# Side-chain substitutions in a minibinder against a ribosomal subunit interface protein

The surface covered by this binder was a helical face of a ribosomal subunit interface protein from unclassified Acidobacteriota. It mixed glutamates and arginines with histidines, a tryptophan and small hydrophobic side chains.

Target sequence, possibly one domain of the protein: MTQIPTQVTFHGIRHSDVLEAEILERVAWLEQFYSRAIGCHVLVDVPHRHQRGARHVRVRVELTVPGGPPIVASHDPSLHASLKDSGEAAHHKESEVESVHRYAHVAIRETFDAARRRLQDFAREQRHATKTREAAL

Starting minibinder, 77 residues: SEEKKRRIAAFIEEAYKEGMAKGGLSPLESWYLAIAIAFRLARENGIILSPQDMFNIEKRLWEIYMENGLLSFPFPQ

Predicted structure:
């Protein structure tokens, strides 16, 4: 039940208590893969772009761990181009606000999955280093 | 634990619908809350949700959302 200290920052999008709740639970989910994590900072950024009507959401997850640099994952804006192309605006009457939240949902999911993969790699390497030290004793 | 995963998924679908029908939540608010509940229930039951588990749950919620979004929710200013 205890969660590591987590800061969630929203830029360019209104704060949402329920979206923050999802993010906090996804951080707790990351802790299931590595229980020694120290802290987490999550940024959700929706830059205003005035070129070609492109809209995108950037998400960055930074996880502080003992014995290594922070684990960082971020969503690449190019993934939003793929999502935009799959949406047929004439056939899907989404509002701009709903579109931004849909992109945020995808960006959050993808970024946390990338963070999970990197955290698992880190945890595996840390366990290997421990076994190597013990065998040398 | 596959049986528990299916029970959690079914509960989450119902929670999503109830949040909108009775809880006064917009479809997106109910979505975020349902996802948060999914992670919390899985953790409380000792289950680590895989990426595939979450994709399946989110796909179903997205299907429900699209049905309700086409019917319903005025865009707030």
């Amino acid at each position: 039940m205890t969660q590591i200290p987590t800061q969630v920052t929203f830029h360019g999008i209104r704060h949402s208590d329920v979206l923050e709740a999802e993010i906090l639970e996804r951080v707790a989910w990351l802790e299931q893969f590595y229980s020694r994590a120290i802290g987490c900072h999550v940024l959700v950024d929706v830059p205003h772009r005035h070129q070609r009507g492109a809209r995108h959401v950037r998400v960055r997850v930074e996880l502080t761990v003992p014995g290594g640099p922070p684990i960082v994952a971020s969503h690449d804006p190019s993934l939003h181009a793929s999502l935009k192309d799959s949406g047929e605006a004439a056939h899907h009457k989404e509002s701009e606000v709903e579109s931004v939240h849909r992109y945020a949902h995808v960006a959050i999911r993808e970024t946390f999955d990338a963070a999970r993969r990197r955290l698992q790699d880190f945890a595996r390497e840390q366990r290997h280093a421990t076994k190597t030290r013990e065998a040398a004793l | 634990s596959e049986e528990k995963k299916r029970r959690i998924a079914a509960f989450i679908e119902e929670a999503y619908k109830e949040g909108m029908a009775k809880g006064g939540l917009s479809p997106l608010e109910s979505w975020y809350l349902a996802i948060a509940i999914a992670f919390r229930l899985a953790r409380e039951n000792g289950i680590i949700l895989s990426p595939q588990d979450m994709f399946n749950i989110e796909k179903r919620l997205w299907e429900i959302y699209m049905e309700n979004g086409l019917l319903s929710f005025p865009f707030p200013q």

The binder laid its second helix across this face, with support from the following loop and the third helix. Each round made one or more substitutions in the running best and was compared with it. All structures and binding effects were computed rather than measured, so they may be mistaken.

## Round 1: E58Y

E58Y was strongly disfavored by the calculation. Binder Glu58, in the third helix, had formed salt bridges with target Arg26 and Arg109 and rested against His105, although it also sat near the like charge of target Glu22. With tyrosine there, the binder could not be placed reliably. Losing the charge that paired with the arginines probably outweighed any relief from repulsion, and the ring may also have been too bulky.

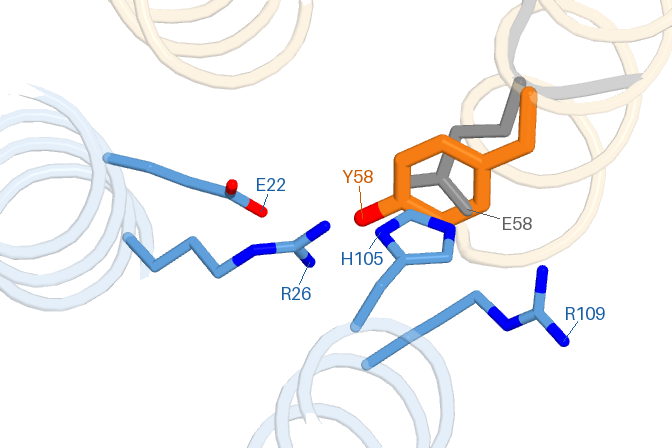
E58Y overlaid on the earlier pose, with the old side chain in gray, the new one in orange, and target Glu22, Arg26, His105 and Arg109 in blue. Throughout, dashed lines are the polar contacts of just the one model drawn; the text follows the consensus of the predictions, so the two can differ.

## Round 2: R40I

R40I, in the second helix, scored far below the running best. Binder Arg40 had lain against target Glu25, and the isoleucine variant had no dependable binding mode. Although no salt bridge was modelled, a long, positive side chain plausibly suited this acidic spot better than a short, branched hydrocarbon.

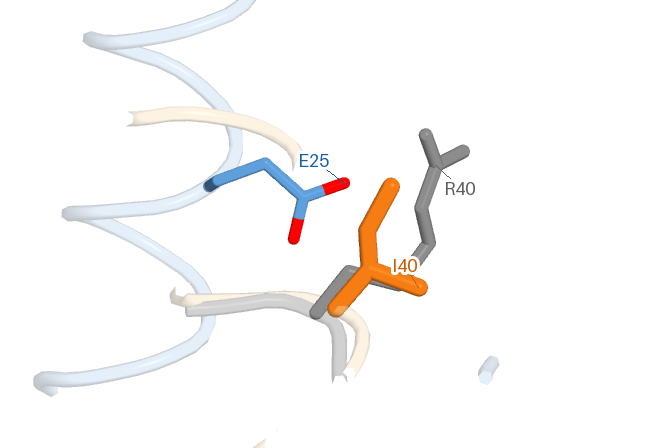
R40I superimposed on the earlier pose beside target Glu25.

## Round 3: R43I

R43I brought a large predicted loss. One helical turn beyond position 40, binder Arg43 had made a salt bridge with target Glu25 while touching Ala28 and Gln32. Isoleucine offers neither the charge nor the reach for that arrangement, which may be why no convincing complex emerged.

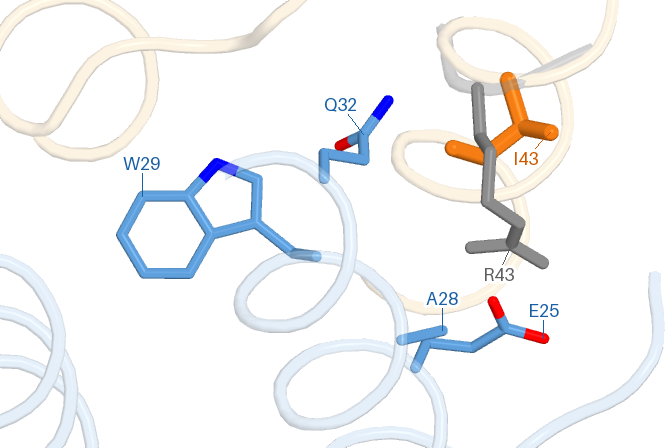
R43I placed on the earlier pose, with target Glu25, Ala28, Trp29 and Gln32.

## Round 4: L28I

L28I scored above the starting design and became the running best. Near the beginning of the binder's second helix, leucine and isoleucine both leaned on target Glu98 and His101. These isomers differ in where the side chain branches, so a subtle change of fit was possible, but the contacts did not explain the gain.

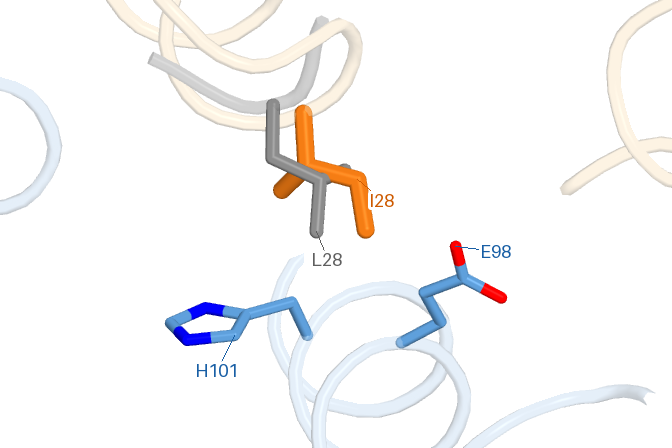
L28I next to target Glu98 and His101.

## Round 5: A36L

The calculation heavily disfavored A36L. Binder Ala36, midway along the second helix, had nestled against target Ala21, Glu22 and Glu25, whereas leucine touched only Ala21. Its neighbors changed too: binder Ile35 lost target Glu22, binder Phe39 lost target Arg26, and binder Tyr32 traded a hydrogen bond to target His101 for one to the His105 backbone.

A few other new contacts did not compensate. The likely trouble was size, since alanine lets helices approach closely and leucine can wedge them apart.

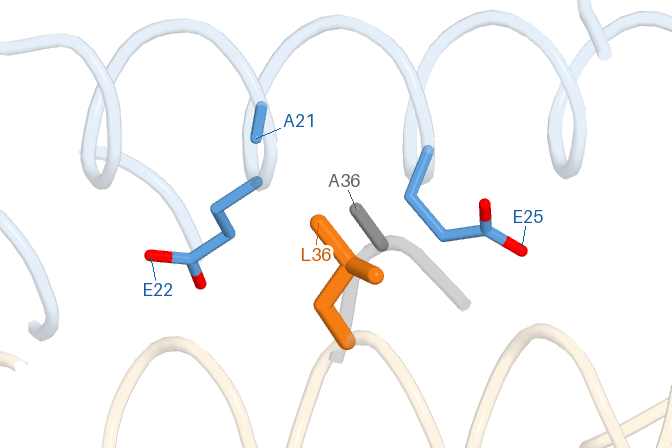
A36L facing target Ala21, Glu22 and Glu25.

## Round 6: F39E

F39E produced a steep predicted loss. The ring of binder Phe39, in the second helix, had covered parts of target Glu25, Arg26 and Trp29, and the variant could not be positioned with confidence. Glutamate might in principle pair with Arg26, but it removed a broad nonpolar surface and would have brought negative charge close to Glu25. Either could have contributed.

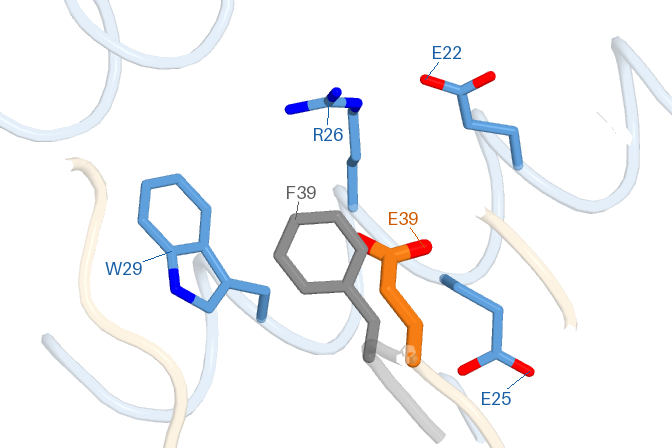
F39E overlaid on the earlier pose among target Glu22, Glu25, Arg26 and Trp29.

## Round 7: R43L

With R43L, the design scored far below the running best. Binder Arg43 had been paired with target Glu25 and in contact with Ala28, and the leucine variant yielded no trustworthy complex. Leucine suits helices better than isoleucine does, so their shared result pointed toward the missing charge and reach more than toward helix stability.

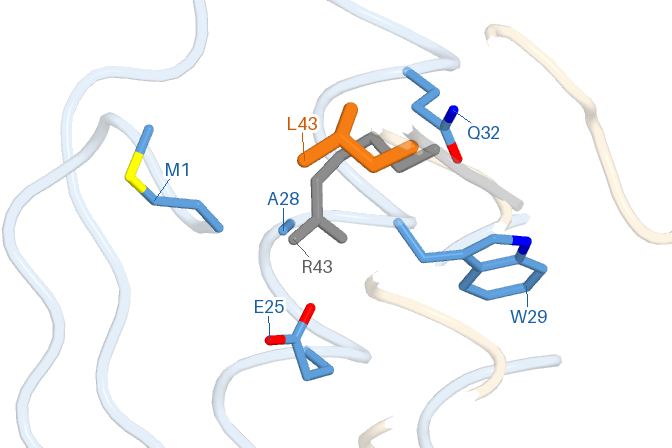
R43L superimposed on the earlier pose near target Glu25, Ala28, Trp29 and Gln32.

## Round 8: A10E, S26T and Y32L

A10E, S26T and Y32L were favored as a group, and all three were carried forward. Binder position 10, in the first helix, had no lasting target contact before or after. In the loop ahead of the second helix, Thr26 grazed target Glu98, where serine had made no steady contact.

Binder Leu32 gave up tyrosine's hydrogen bonds to target His101 but kept the packing against Val18, Leu19 and His101 and added His105. Target His105 also gained a contact from binder Ile35 and a hydrogen bond from binder Glu58. Meanwhile, binder Ile28 reached target Arg102, and binder Ala36 lost target Glu22. Leucine may have fitted this partly hydrophobic patch more compactly, but no single substitution could be credited.

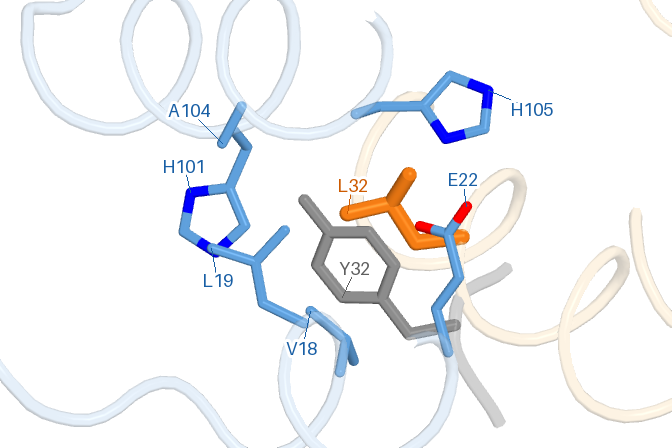
Y32L surrounded by target Val18, Leu19, Glu22, His101, Ala104 and His105.

## Round 9: R40V

A large predicted loss followed R40V. Binder Arg40 had still been resting on target Glu25, and valine left the binder's placement uncertain. Like isoleucine, valine is short, uncharged and branched at the beta carbon, so lost reach, lost charge and a less stable helix all remained possible causes.

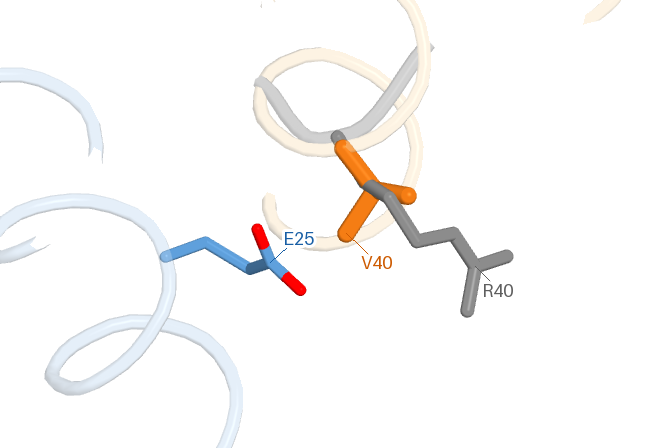
R40V placed on the earlier pose opposite target Glu25.

## Round 10: S72K

S72K scored about level with the running best and was not kept. Neither serine nor lysine at this position in the binder's C-terminal loop held a steady contact with the target, so the added charge apparently found no partner there.

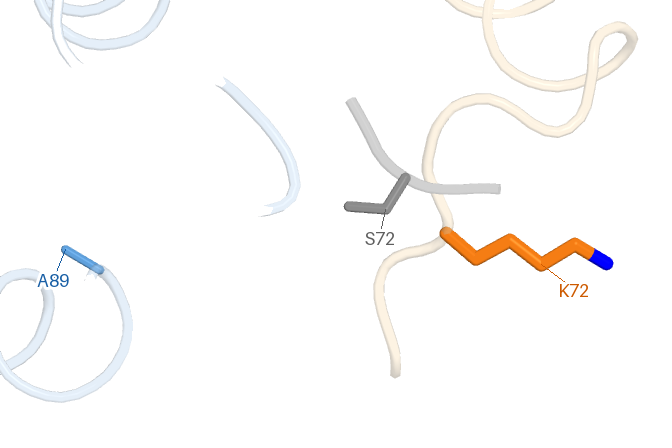
S72K shown with target Ala89.

## Round 11: L32F

L32F was disfavored by the calculation. Binder Phe32 met the same target residues as leucine had: Val18, Leu19, His101 and His105. Elsewhere, binder Ile35 lost target His105, while binder Ala36 and Phe73 picked up target Glu22 and Arg102, respectively. A rigid ring may have fitted less comfortably than leucine, a reading consistent with round 8, though the contacts gave no clear cause.

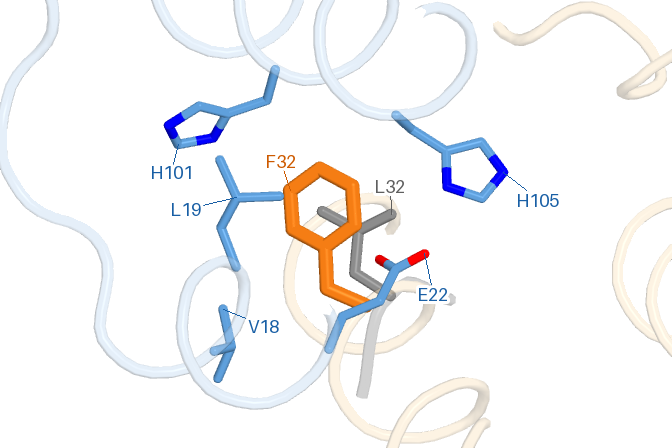
L32F against target Val18, Leu19, Glu22, His101 and His105.

## Round 12: F73G

F73G gave a predicted gain and joined the running best. Phe73, in the binder's C-terminal loop, had made no persistent target contact, and glycine only brushed target His91. The binder as a whole shifted, however. Its Leu25, Pro51 and Met54 gained contacts with target Val18, Trp29 and Arg26, respectively, while its Ile35 left target Glu22 and His105 and its Phe39 left target Trp29.

Removing a bulky ring and loosening the backbone may have let the binder settle differently, which would make the benefit indirect.

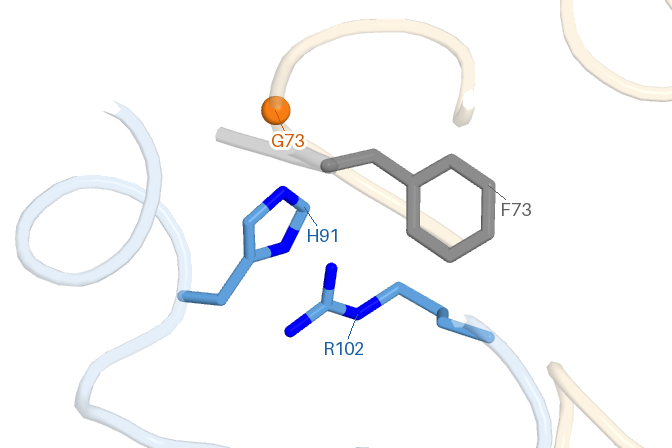
F73G with target His91 and Arg102.

## Round 13: W31T

W31T left the prediction essentially unchanged, so tryptophan stayed. Binder Trp31, in the second helix, had lain against target His105, whereas threonine had no stable partner. Binder Arg43 and Ile48 gained contacts around target Ala28, Gln32 and Phe33, while binder Thr26, Ile28 and Leu32 each lost some packing. These changes may have offset one another, and the large ring appeared dispensable.

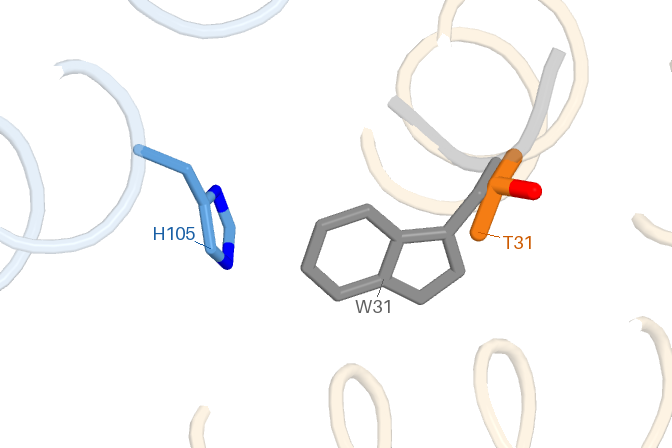
W31T beside target His105.

## Round 14: M54V

The calculation was indifferent to M54V, and it was not retained. Binder Met54, in the third helix, had spanned target Arg26 and Trp29, while the shorter valine reached only Trp29. Binder Glu58 lost its hydrogen bond to target His105 and replaced binder Phe55 in packing against target Arg109. Methionine's extra reach seemed to matter little overall.

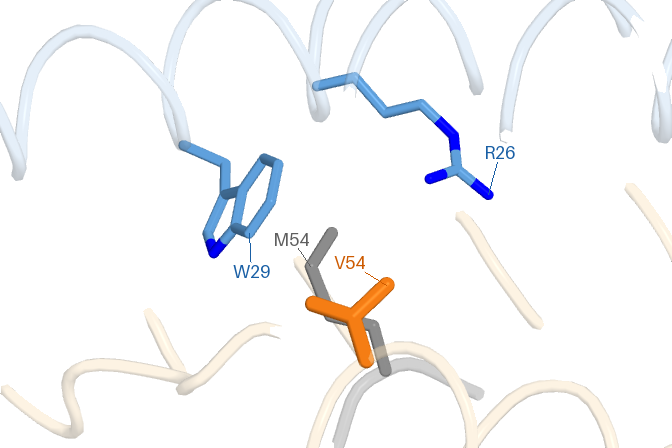
M54V near target Arg26 and Trp29.

## Round 15: T26K

T26K brought neither a predicted gain nor a loss, and threonine remained. Binder Thr26 had by now settled against target Glu98, whereas lysine only skimmed target Ser95 and Val97. No salt bridge to Glu98 appeared, a reminder that a flexible loop lysine need not pair with a nearby acid.

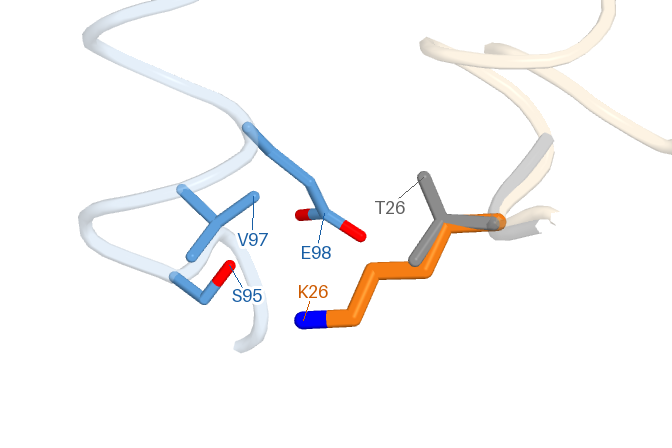
T26K alongside target Ser95, Val97 and Glu98.

## Round 16: I28L

I28L, which restored the starting residue, scored about the same as the running best and was not adopted. Binder Leu28 kept isoleucine's contacts with target Glu98 and Arg102 and added His101. Isoleucine's advantage in round 4 therefore seemed to depend on context, since both the neighboring residues and the pose had changed in the meantime.

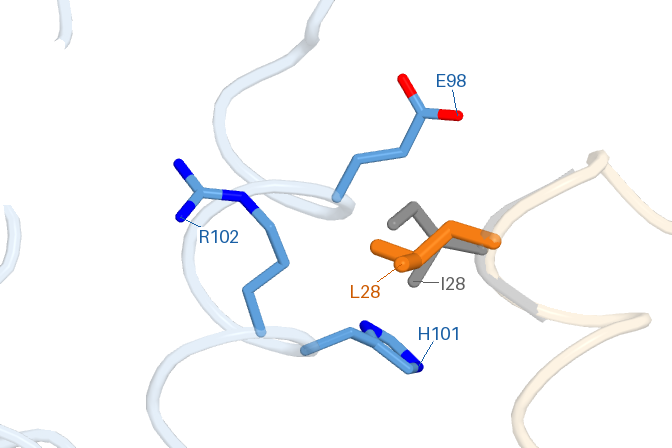
I28L facing target Glu98, His101 and Arg102.

## Round 17: L25P, I28L and W31Y

Together, L25P, I28L and W31Y made no appreciable difference to the prediction, and none was carried forward. Proline at binder loop position 25 lost leucine's contact with target Val18, binder Leu28 again added target His101, and binder Tyr31 only grazed target His105, where tryptophan had packed. Binder Trp62 also reached target His91, and binder Glu58 no longer sat close to target Glu22. Small opposing effects may have cancelled, but they could not be separated.

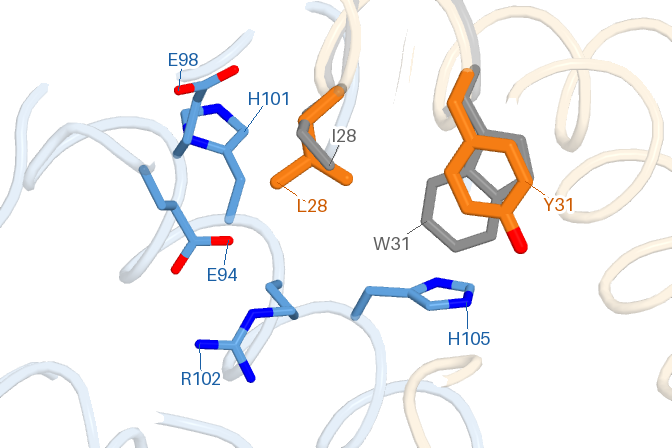
I28L and W31Y with target Glu94, Glu98, His101, Arg102 and His105.

## Round 18: E29T

E29T was neither favored nor disfavored, leaving the running best in place. Binder Glu29, early in the second helix, had touched target Val18, and threonine kept that contact while adding His101. Binder Thr26 gained a hydrogen bond to target Glu98, but binder Leu25, Ile28 and Leu32 lost target Val18, Arg102 and Leu19, respectively. The exchange appeared roughly even.

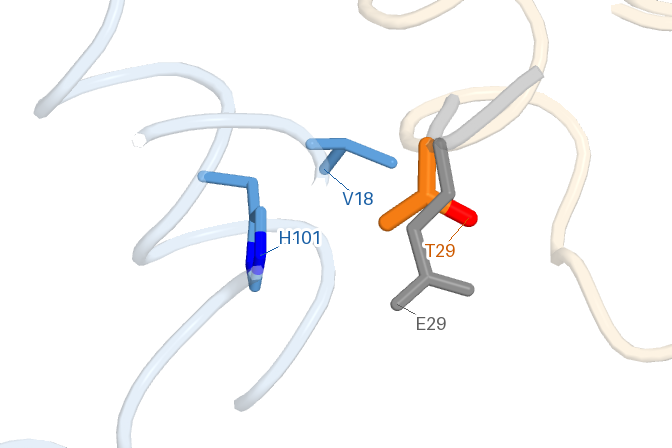
E29T next to target Val18 and His101.

## The overall best design

The best design was the one from round 12, carrying A10E, S26T, L28I, Y32L and F73G. It scored far above the start, and its interface was predicted with confidence.

Final sequence: SEEKKRRIAEFIEEAYKEGMAKGGLTPIESWLLAIAIAFRLARENGIILSPQDMFNIEKRLWEIYMENGLLSGPFPQ

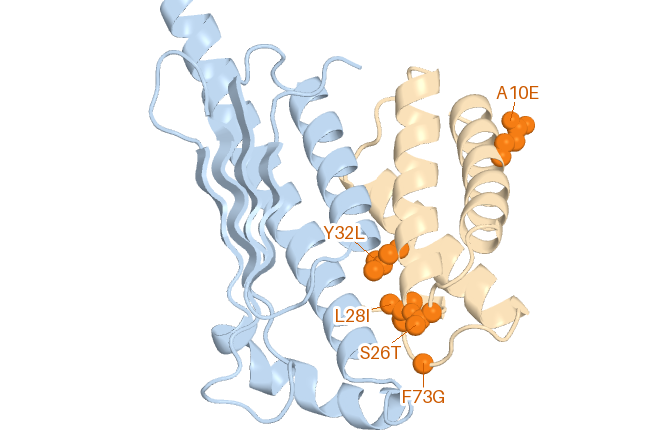
The whole final complex, with the target in pale blue, the binder in pale orange and the side chains that differ from the start as orange spheres.

## What this target wanted from a binder

The predictions favored complementary charges around a closely fitting helix. On the binder, that meant arginines at 40 and 43 facing target Glu25, and glutamate at 58 bridging target Arg26 and Arg109. They also favored a small residue at binder position 36 against target Ala21, phenylalanine at 39 over target Glu25 and Arg26, and leucine at 32 on the target patch of Val18, Leu19, His101 and His105.

The edges were more permissive. Binder positions 26, 29, 31, 54 and 72 tolerated the substitutions tried, and either isoleucine or leucine served at 28 in the final setting. Glycine was favored over phenylalanine at 73, possibly through its effect on the pose.

By these predictions, the things to avoid in the binder were aliphatic replacements for Arg40 or Arg43, tyrosine in place of Glu58, an acid at 39, added bulk at 36 and, less severely, phenylalanine at 32.